Tuning a minibinder against an Actinomycetes transcriptional regulator

The starting design is a 68-residue minibinder that rests its first and third helices against a transcriptional regulator from Actinomycetes. All structures and binding effects here are computed, not measured.

Target sequence: MRDTFHAELANVSLADAMHGLSDPLRLRIVELLANQGETECSDIYNTLDISKSNASHHFRVLRECGILLRLHRGQKQSARLRADEFEERFPGLLRAVLDNINSA

Starting binder: SQEEEEEELERKYVEFIKKMKEAKTKEERIKLILEFKKVLAPFYKDNPAVVKLLLIWIDYLLEKAKKQ

Folding the sequences together gives this model.
């Protein structure tokens, strides 16, 4: 967790971040992680009732836009939001998205 | 090209963030946010979902700036 972590987010453009967050299913993943914190990947796709392959695609997009960190715990994989780092790079973006999801 | 448009958006974003950090008053910050909203207009035509996301973000930033 050194300077390489911040360098990856510094390379994420605004357009990349917006595309990563502009899909309804990815927003549900982000909301789940915002509410629960670190969550095993299988629990994510089971809770959202999507296939493992579909979920893996969306995890990759979220990881590449800098908002999702994938963690390994033996043979299990978990995910969490890079919320502090993402907020530093894109102030207010994650909060605005989460607040909008919760409003009707 | 789309890559050129995204690079221009990124340059405008970096400039916007720099100016927001340098701003001294809420009136300056509101003006900067409104100017950045105008930068977003050229990108409406190609991806409405992305534009909608940007507008949600801009509205959030405006509300935060107004409450300072």
């Amino acid at each position: 967790m050194r300077d390489t972590f911040h360098a990856e987010l510094a390379n994420v453009s605004l357009a990349d971040a917006m595309h990563g967050l502009s899909d309804p299913l990815r927003l549900r993943i982000v909301e789940l992680l915002a509410n629960q914190g670190e969550t095993e990947c299988s629990d994510i796709y089971n809770t959202l009732d999507i296939s493992k392959s579909n979920a893996s695609h969306h995890f990759r997009v979220l990881r590449e836009c800098g908002i999702l960190l994938r963690l390994h715990r033996g043979q299990k994989q978990s995910a969490r939001l890079r919320a502090d780092e993402f907020e530093e790079r894109f102030p207010g973006l994650l909060r605005a998205v989460l607040d909008n999801i919760n409003s009707a | 090209s789309q890559e050129e448009e995204e690079e221009e958006l990124e340059r405008k974003y970096v400039e916007f963030i720099k100016k927001m950090k340098e701003a001294k008053t809420k009136e300056e910050r509101i003006k900067l946010i409104l100017e950045f909203k105008k930068v977003l207009a050229p990108f409406y035509k190609d991806n409405p979902a992305v534009v909608k996301l940007l507008l949600i973000w801009i509205d959030y930033l405006l509300e935060k700036a107004k409450k300072q």

Binder helix 1 lies along target S13 to A15 and R89 to P91. Helix 3 covers a largely nonpolar surface that includes target L14, M18, L21, L93 and A96. Each candidate is made from, and compared with, the best design so far, called the incumbent.

1. Binder L9 touches target L14, and binder I17 touches target P91. Hypothetically, would L to R at position 9 with I to F at position 17 make binding worse or better? Result: Worse, by prediction. F17 still meets P91, but R9 finds no steady partner, and binder E6 leaves target A15. Lost nonpolar cover for L14 may be responsible, though neither replacement is tested alone.

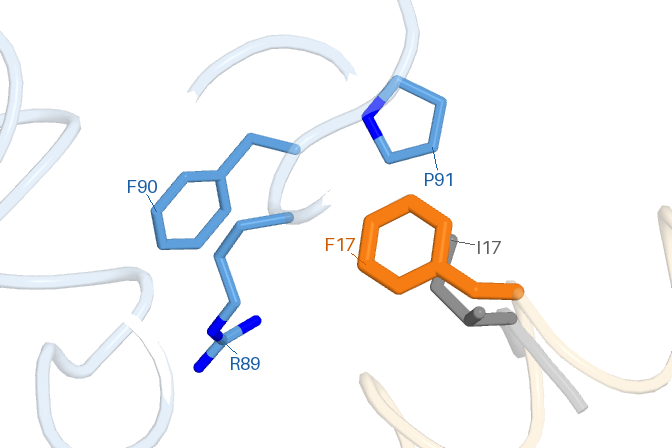
I to F at position 17 near target R89, F90 and P91, with the old side chain gray, the new one orange and target residues blue. The close-ups each come from a single predicted structure, whose polar contacts are dashed; the discussion ignores those that don't recur across predictions.

2. Binder W57, on helix 3, contacts target L14, M18, G92 and L93 and hydrogen-bonds to the backbone of P91. Might a candidate with W to V at position 57 be expected to bind more poorly? Result: Yes, far poorer binding is expected. No reliable complex emerges. Valine probably fills too little of the space, and its side chain cannot donate a hydrogen bond.

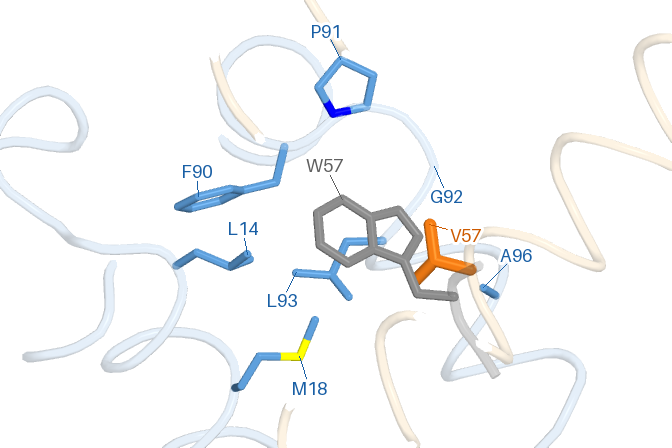
W to V at position 57, with target L14, M18 and P91 to L93.

3. Binder E10 touches target S13, hydrogen-bonds to the L14 backbone and forms a salt bridge with R89; binder K66 has no lasting target contact. Does E to Q at position 10 with K to R at position 66 weaken predicted binding? Result: No, it strengthens it, and both replacements carry forward. Q10 keeps the S13 contact and the hydrogen bond without the salt bridge, while R66 stays uninvolved. A neutral amide may be cheaper to bury, but the credit cannot be divided.

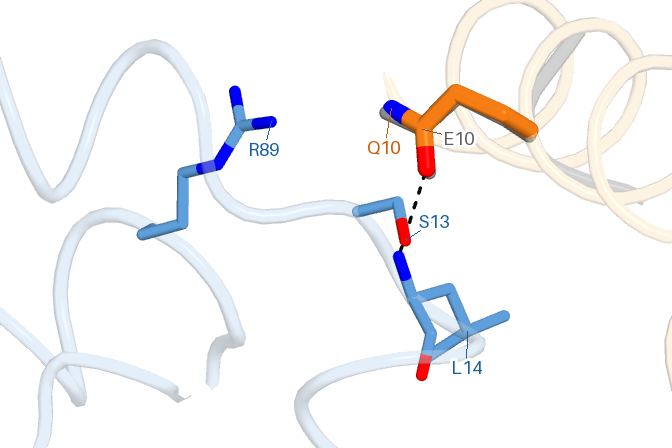
E to Q at position 10, with target S13, L14 and R89.

4. Binder W57 spans target L14, M18 and P91 to L93. Which direction does predicted binding move with W to F at position 57? Result: Downward. F57 retains M18, G92 and L93 but loses L14 and the P91 hydrogen bond. Binder Y13 also loses its bond to the target R89 backbone, and binder L53 leaves L93. Tryptophan's larger ring and NH group both seem useful.

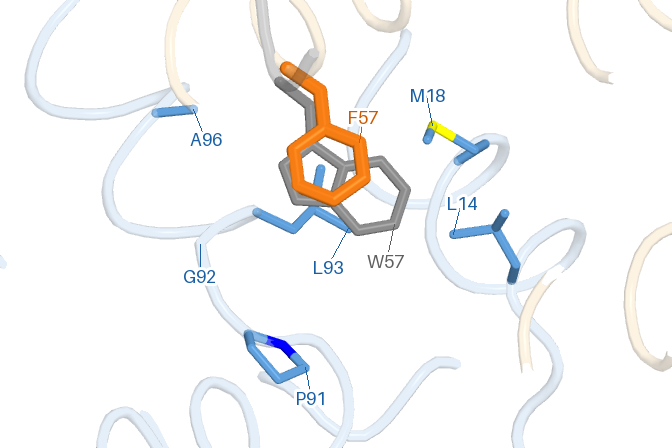
W to F at position 57, with target L14, M18 and P91 to L93.

5. On helix 3, binder L53 meets target M18, L21 and L93, and binder Y60 meets target G92, R95 and A96. Would L to Y at position 53 with Y to R at position 60 make binding worse or better? Result: Far worse, the prediction says, with no dependable pose. Tyrosine may crowd the site, or arginine may repel R95; the pair leaves this unresolved.

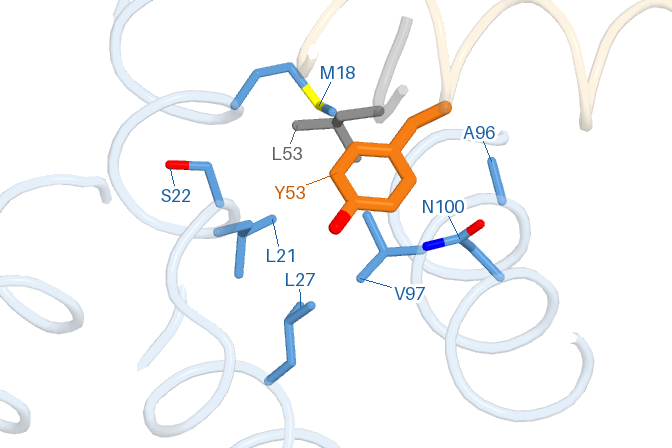
L to Y at position 53, with target M18, L21, S22 and V97.

6. Binder Y44, on helix 2, grazes target A15 and M18, while binder I56, on helix 3, rests against target A96 and N100. Might Y to M at position 44 with I to H at position 56 be expected to impair binding? Result: Yes, much poorer binding is expected. M44 makes no steady contact, and H56 keeps only N100. Binder V50 gains target H19 and binder W57 gains A96, but binder E6 nears the like-charged target D16. Either replacement could be responsible.

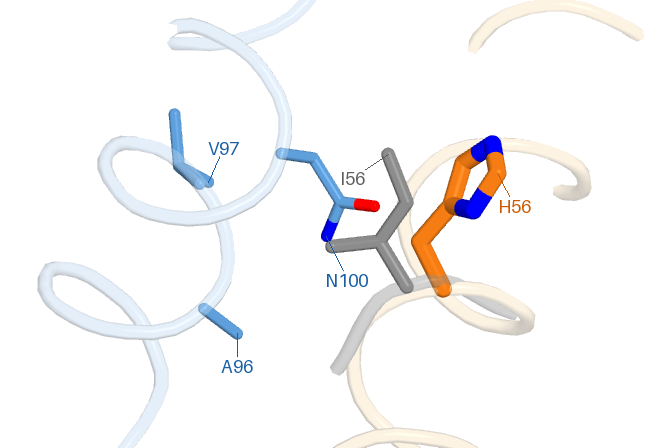
I to H at position 56, with target A96, V97 and N100.

7. Binder I56 contacts target A96 and N100. Does I to L at position 56, alone, weaken predicted binding? Result: Yes, it does. Like histidine, leucine keeps N100 and loses A96. Since leucine and isoleucine are equally large, the position of the branch probably matters.

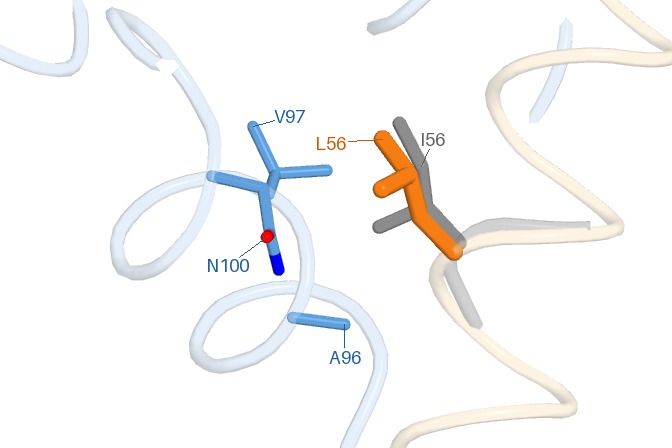
I to L at position 56, with target A96, V97 and N100.

8. Binder Y44 brushes target A15 and M18, and binder Y60 covers target G92, R95 and A96. Which way does predicted binding move with Y to F at position 44 and Y to G at position 60? Result: Nowhere; it stays about flat, and the incumbent remains. G60 loses the tyrosine's contacts, and binder W57 leaves M18. However, F44 settles against M18, binder K52 reaches target N100, and binder L53 gains target A96 and V97. These gains may offset the losses.

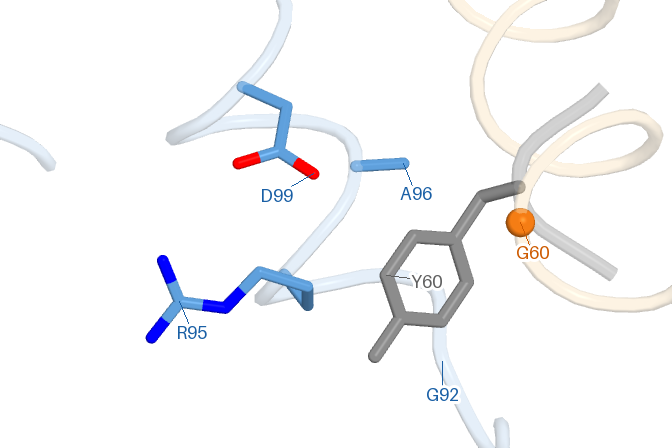
Y to G at position 60, with target G92, R95, A96 and D99.

9. Binder L54, on helix 3, lies against target M18. Hypothetically, would L to Y at position 54 make binding worse or better? Result: Better, by prediction, so this candidate becomes the incumbent. Y54 only skims M18, but binder F36 on helix 2 now reaches target L14. The benefit may be indirect, with the larger ring adjusting how the binder's helices sit.

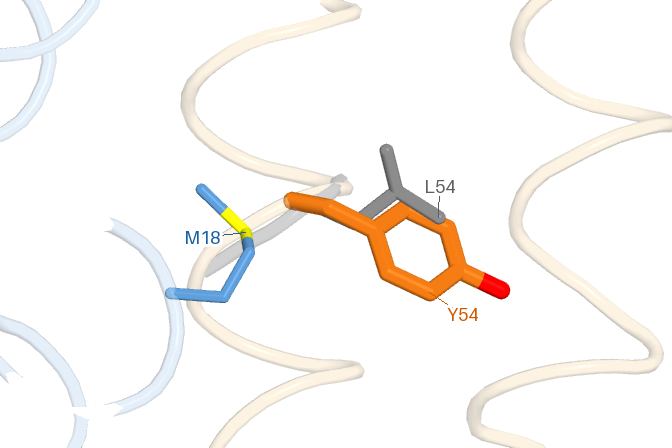
L to Y at position 54, with target M18.

10. In the new incumbent, binder L53 touches target M18, L21 and S22. Might a candidate with L to I at position 53 be expected to bind more poorly? Result: No; binding should be similar, and leucine stays. I53 keeps M18 and L21 and trades S22 for target V97. This nonpolar patch apparently accepts either shape.

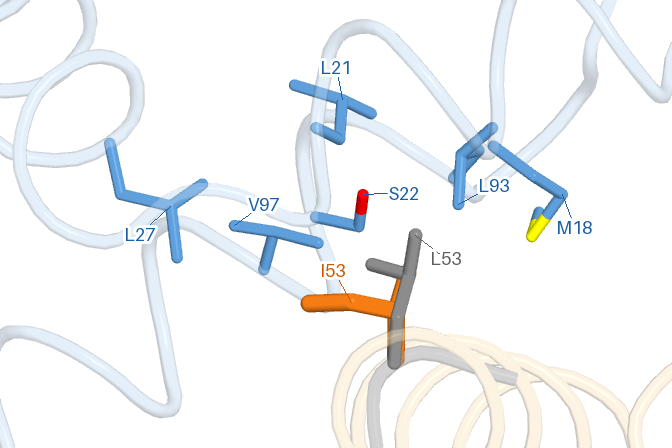
L to I at position 53, with target M18, L21, S22 and V97.

11. Binder Y60 sits over target G92, R95 and A96. Does Y to H at position 60 weaken predicted binding? Result: No, binding looks unaffected, and the incumbent stands. H60 keeps all these partners, and binder I56 adds target V97. Together with the glycine candidate, this suggests a tolerant position.

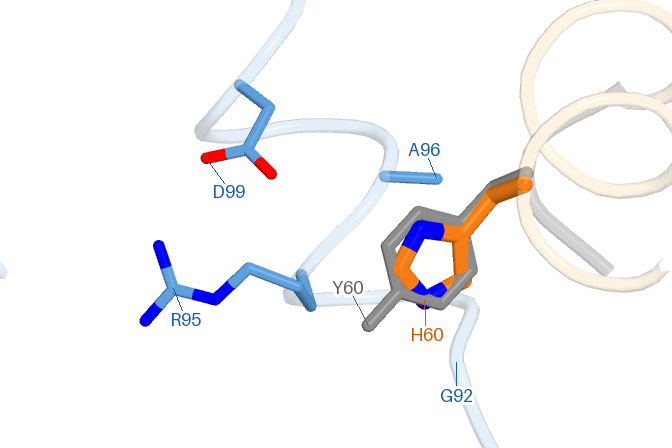
Y to H at position 60, with target G92, R95, A96 and D99.

12. Binder Y13, on helix 1, contacts target L14 and F90 and hydrogen-bonds to the R89 backbone. Which direction does predicted binding move with Y to K at position 13? Result: Sharply downward, with no trustworthy pose. Lysine probably cannot replace the ring's nonpolar surface, and it would bring positive charge near R89.

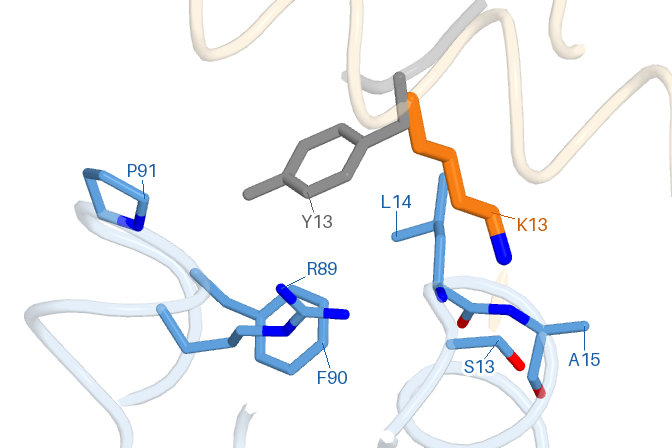
Y to K at position 13, laid onto the earlier design's pose, with target L14, R89 and F90.

13. Binder L40, on helix 2, makes only glancing contact with target L14. Would L to G at position 40 make binding worse or better? Result: Worse, in the prediction. G40 has no steady contact, and binder A49 leaves target S22, although binder Y54 gains M18. Glycine may loosen the helix and the core behind the interface.

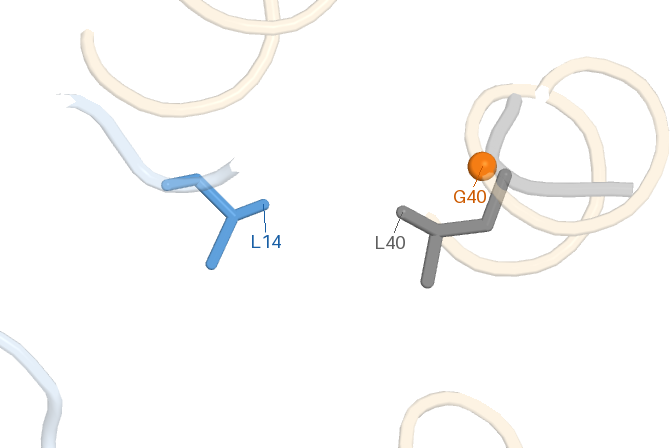
L to G at position 40, with target L14.

14. Binder I17 leans on target P91. Might I to L at position 17 be expected to impair binding? Result: No; binding should be similar, so isoleucine stays. L17 also meets P91, which suggests that either aliphatic shape can cover the proline ring.

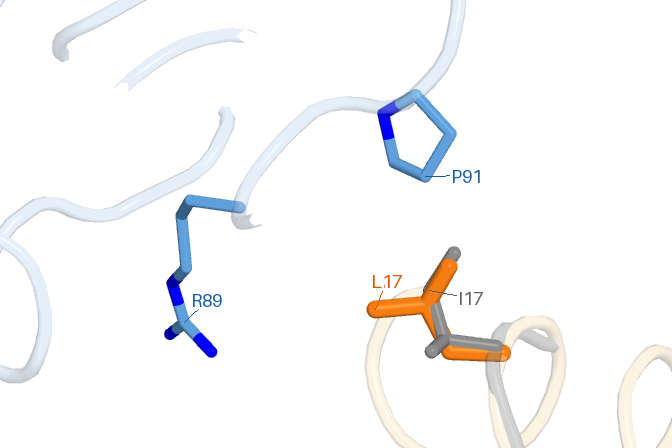
I to L at position 17, with target R89 and P91.

15. Binder W57 still contacts target L14, M18, G92 and L93 and bonds to the P91 backbone. With Y54 now present, does W to F at position 57 weaken predicted binding? Result: Yes, severely. This time no reliable pose is found. The missing bulk and hydrogen bond are again likely causes, but the contacts do not explain the steeper drop.

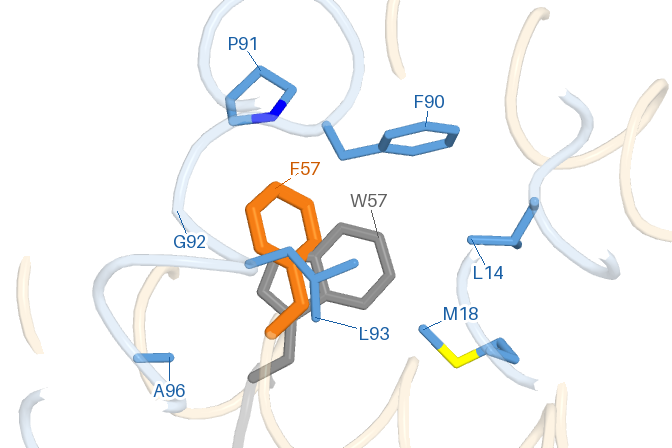
W to F at position 57, laid onto the earlier design's pose, with target L14, M18 and P91 to L93.

16. Binder V50, on helix 3, touches target M18. Which way does predicted binding move with V to A at position 50? Result: Nowhere much, and valine stays. A50 only brushes M18 and S22, while binder L53 loses S22 and binder W57 loses M18. Other neighbors may cover M18 well enough.

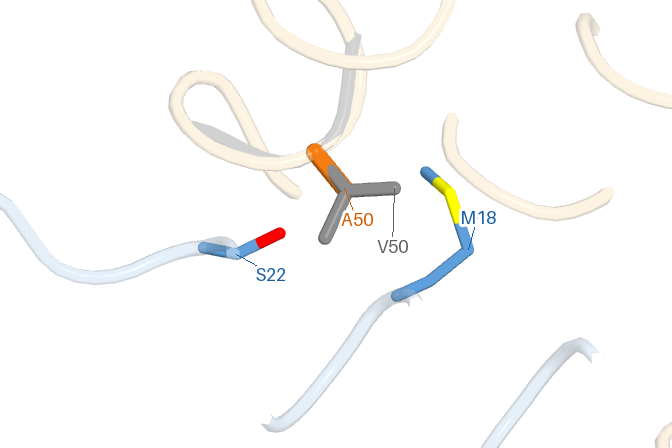
V to A at position 50, with target M18 and S22.

17. Binder E6 touches target A15, and binder Y44 now rests on target M18. Hypothetically, would E to L at position 6 with Y to K at position 44 make binding worse or better? Result: Far worse, by prediction, with no credible complex. Lysine beside nonpolar M18 is a plausible cause, but the leucine may contribute too.

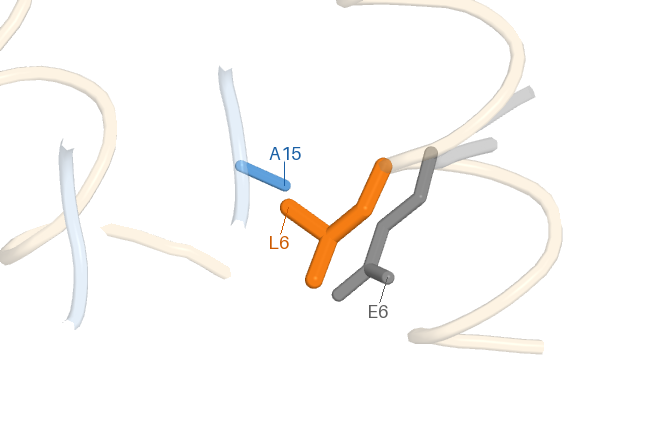
E to L at position 6, laid onto the earlier design's pose, with target A15.

The best design overall is candidate 9, carrying E to Q at position 10, L to Y at position 54 and K to R at position 66. It is predicted to bind far better than the start, with a confidently modelled interface.

Final binder: SQEEEEEELQRKYVEFIKKMKEAKTKEERIKLILEFKKVLAPFYKDNPAVVKLYLIWIDYLLEKARKQ

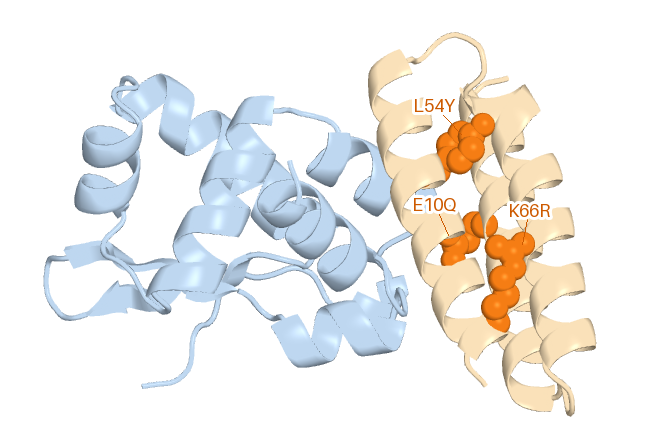
The whole final complex, with the target pale blue, the binder pale orange and side chains that differ from the start as orange spheres.

For this target, the predictions favor nonpolar cover over its L14 and M18, anchored by binder W57 and Y13, whose rings also hydrogen-bond to the target backbone at P91 and R89. They favor isoleucine at binder position 56 against target A96, tyrosine at 54 and leucine over glycine at 40. Binder Q10 with R66 is preferred to the original pair, even without the salt bridge. Binder positions 17 and 53 accept leucine or isoleucine, 50 accepts alanine, and 60 accepts histidine.

The predictions argue against shrinking binder W57, placing lysine at 13 or reshaping I56. Less certainly, because the evidence comes from paired replacements, they discourage arginine at binder position 9, tyrosine at 53 and loss of the aromatic ring at 44.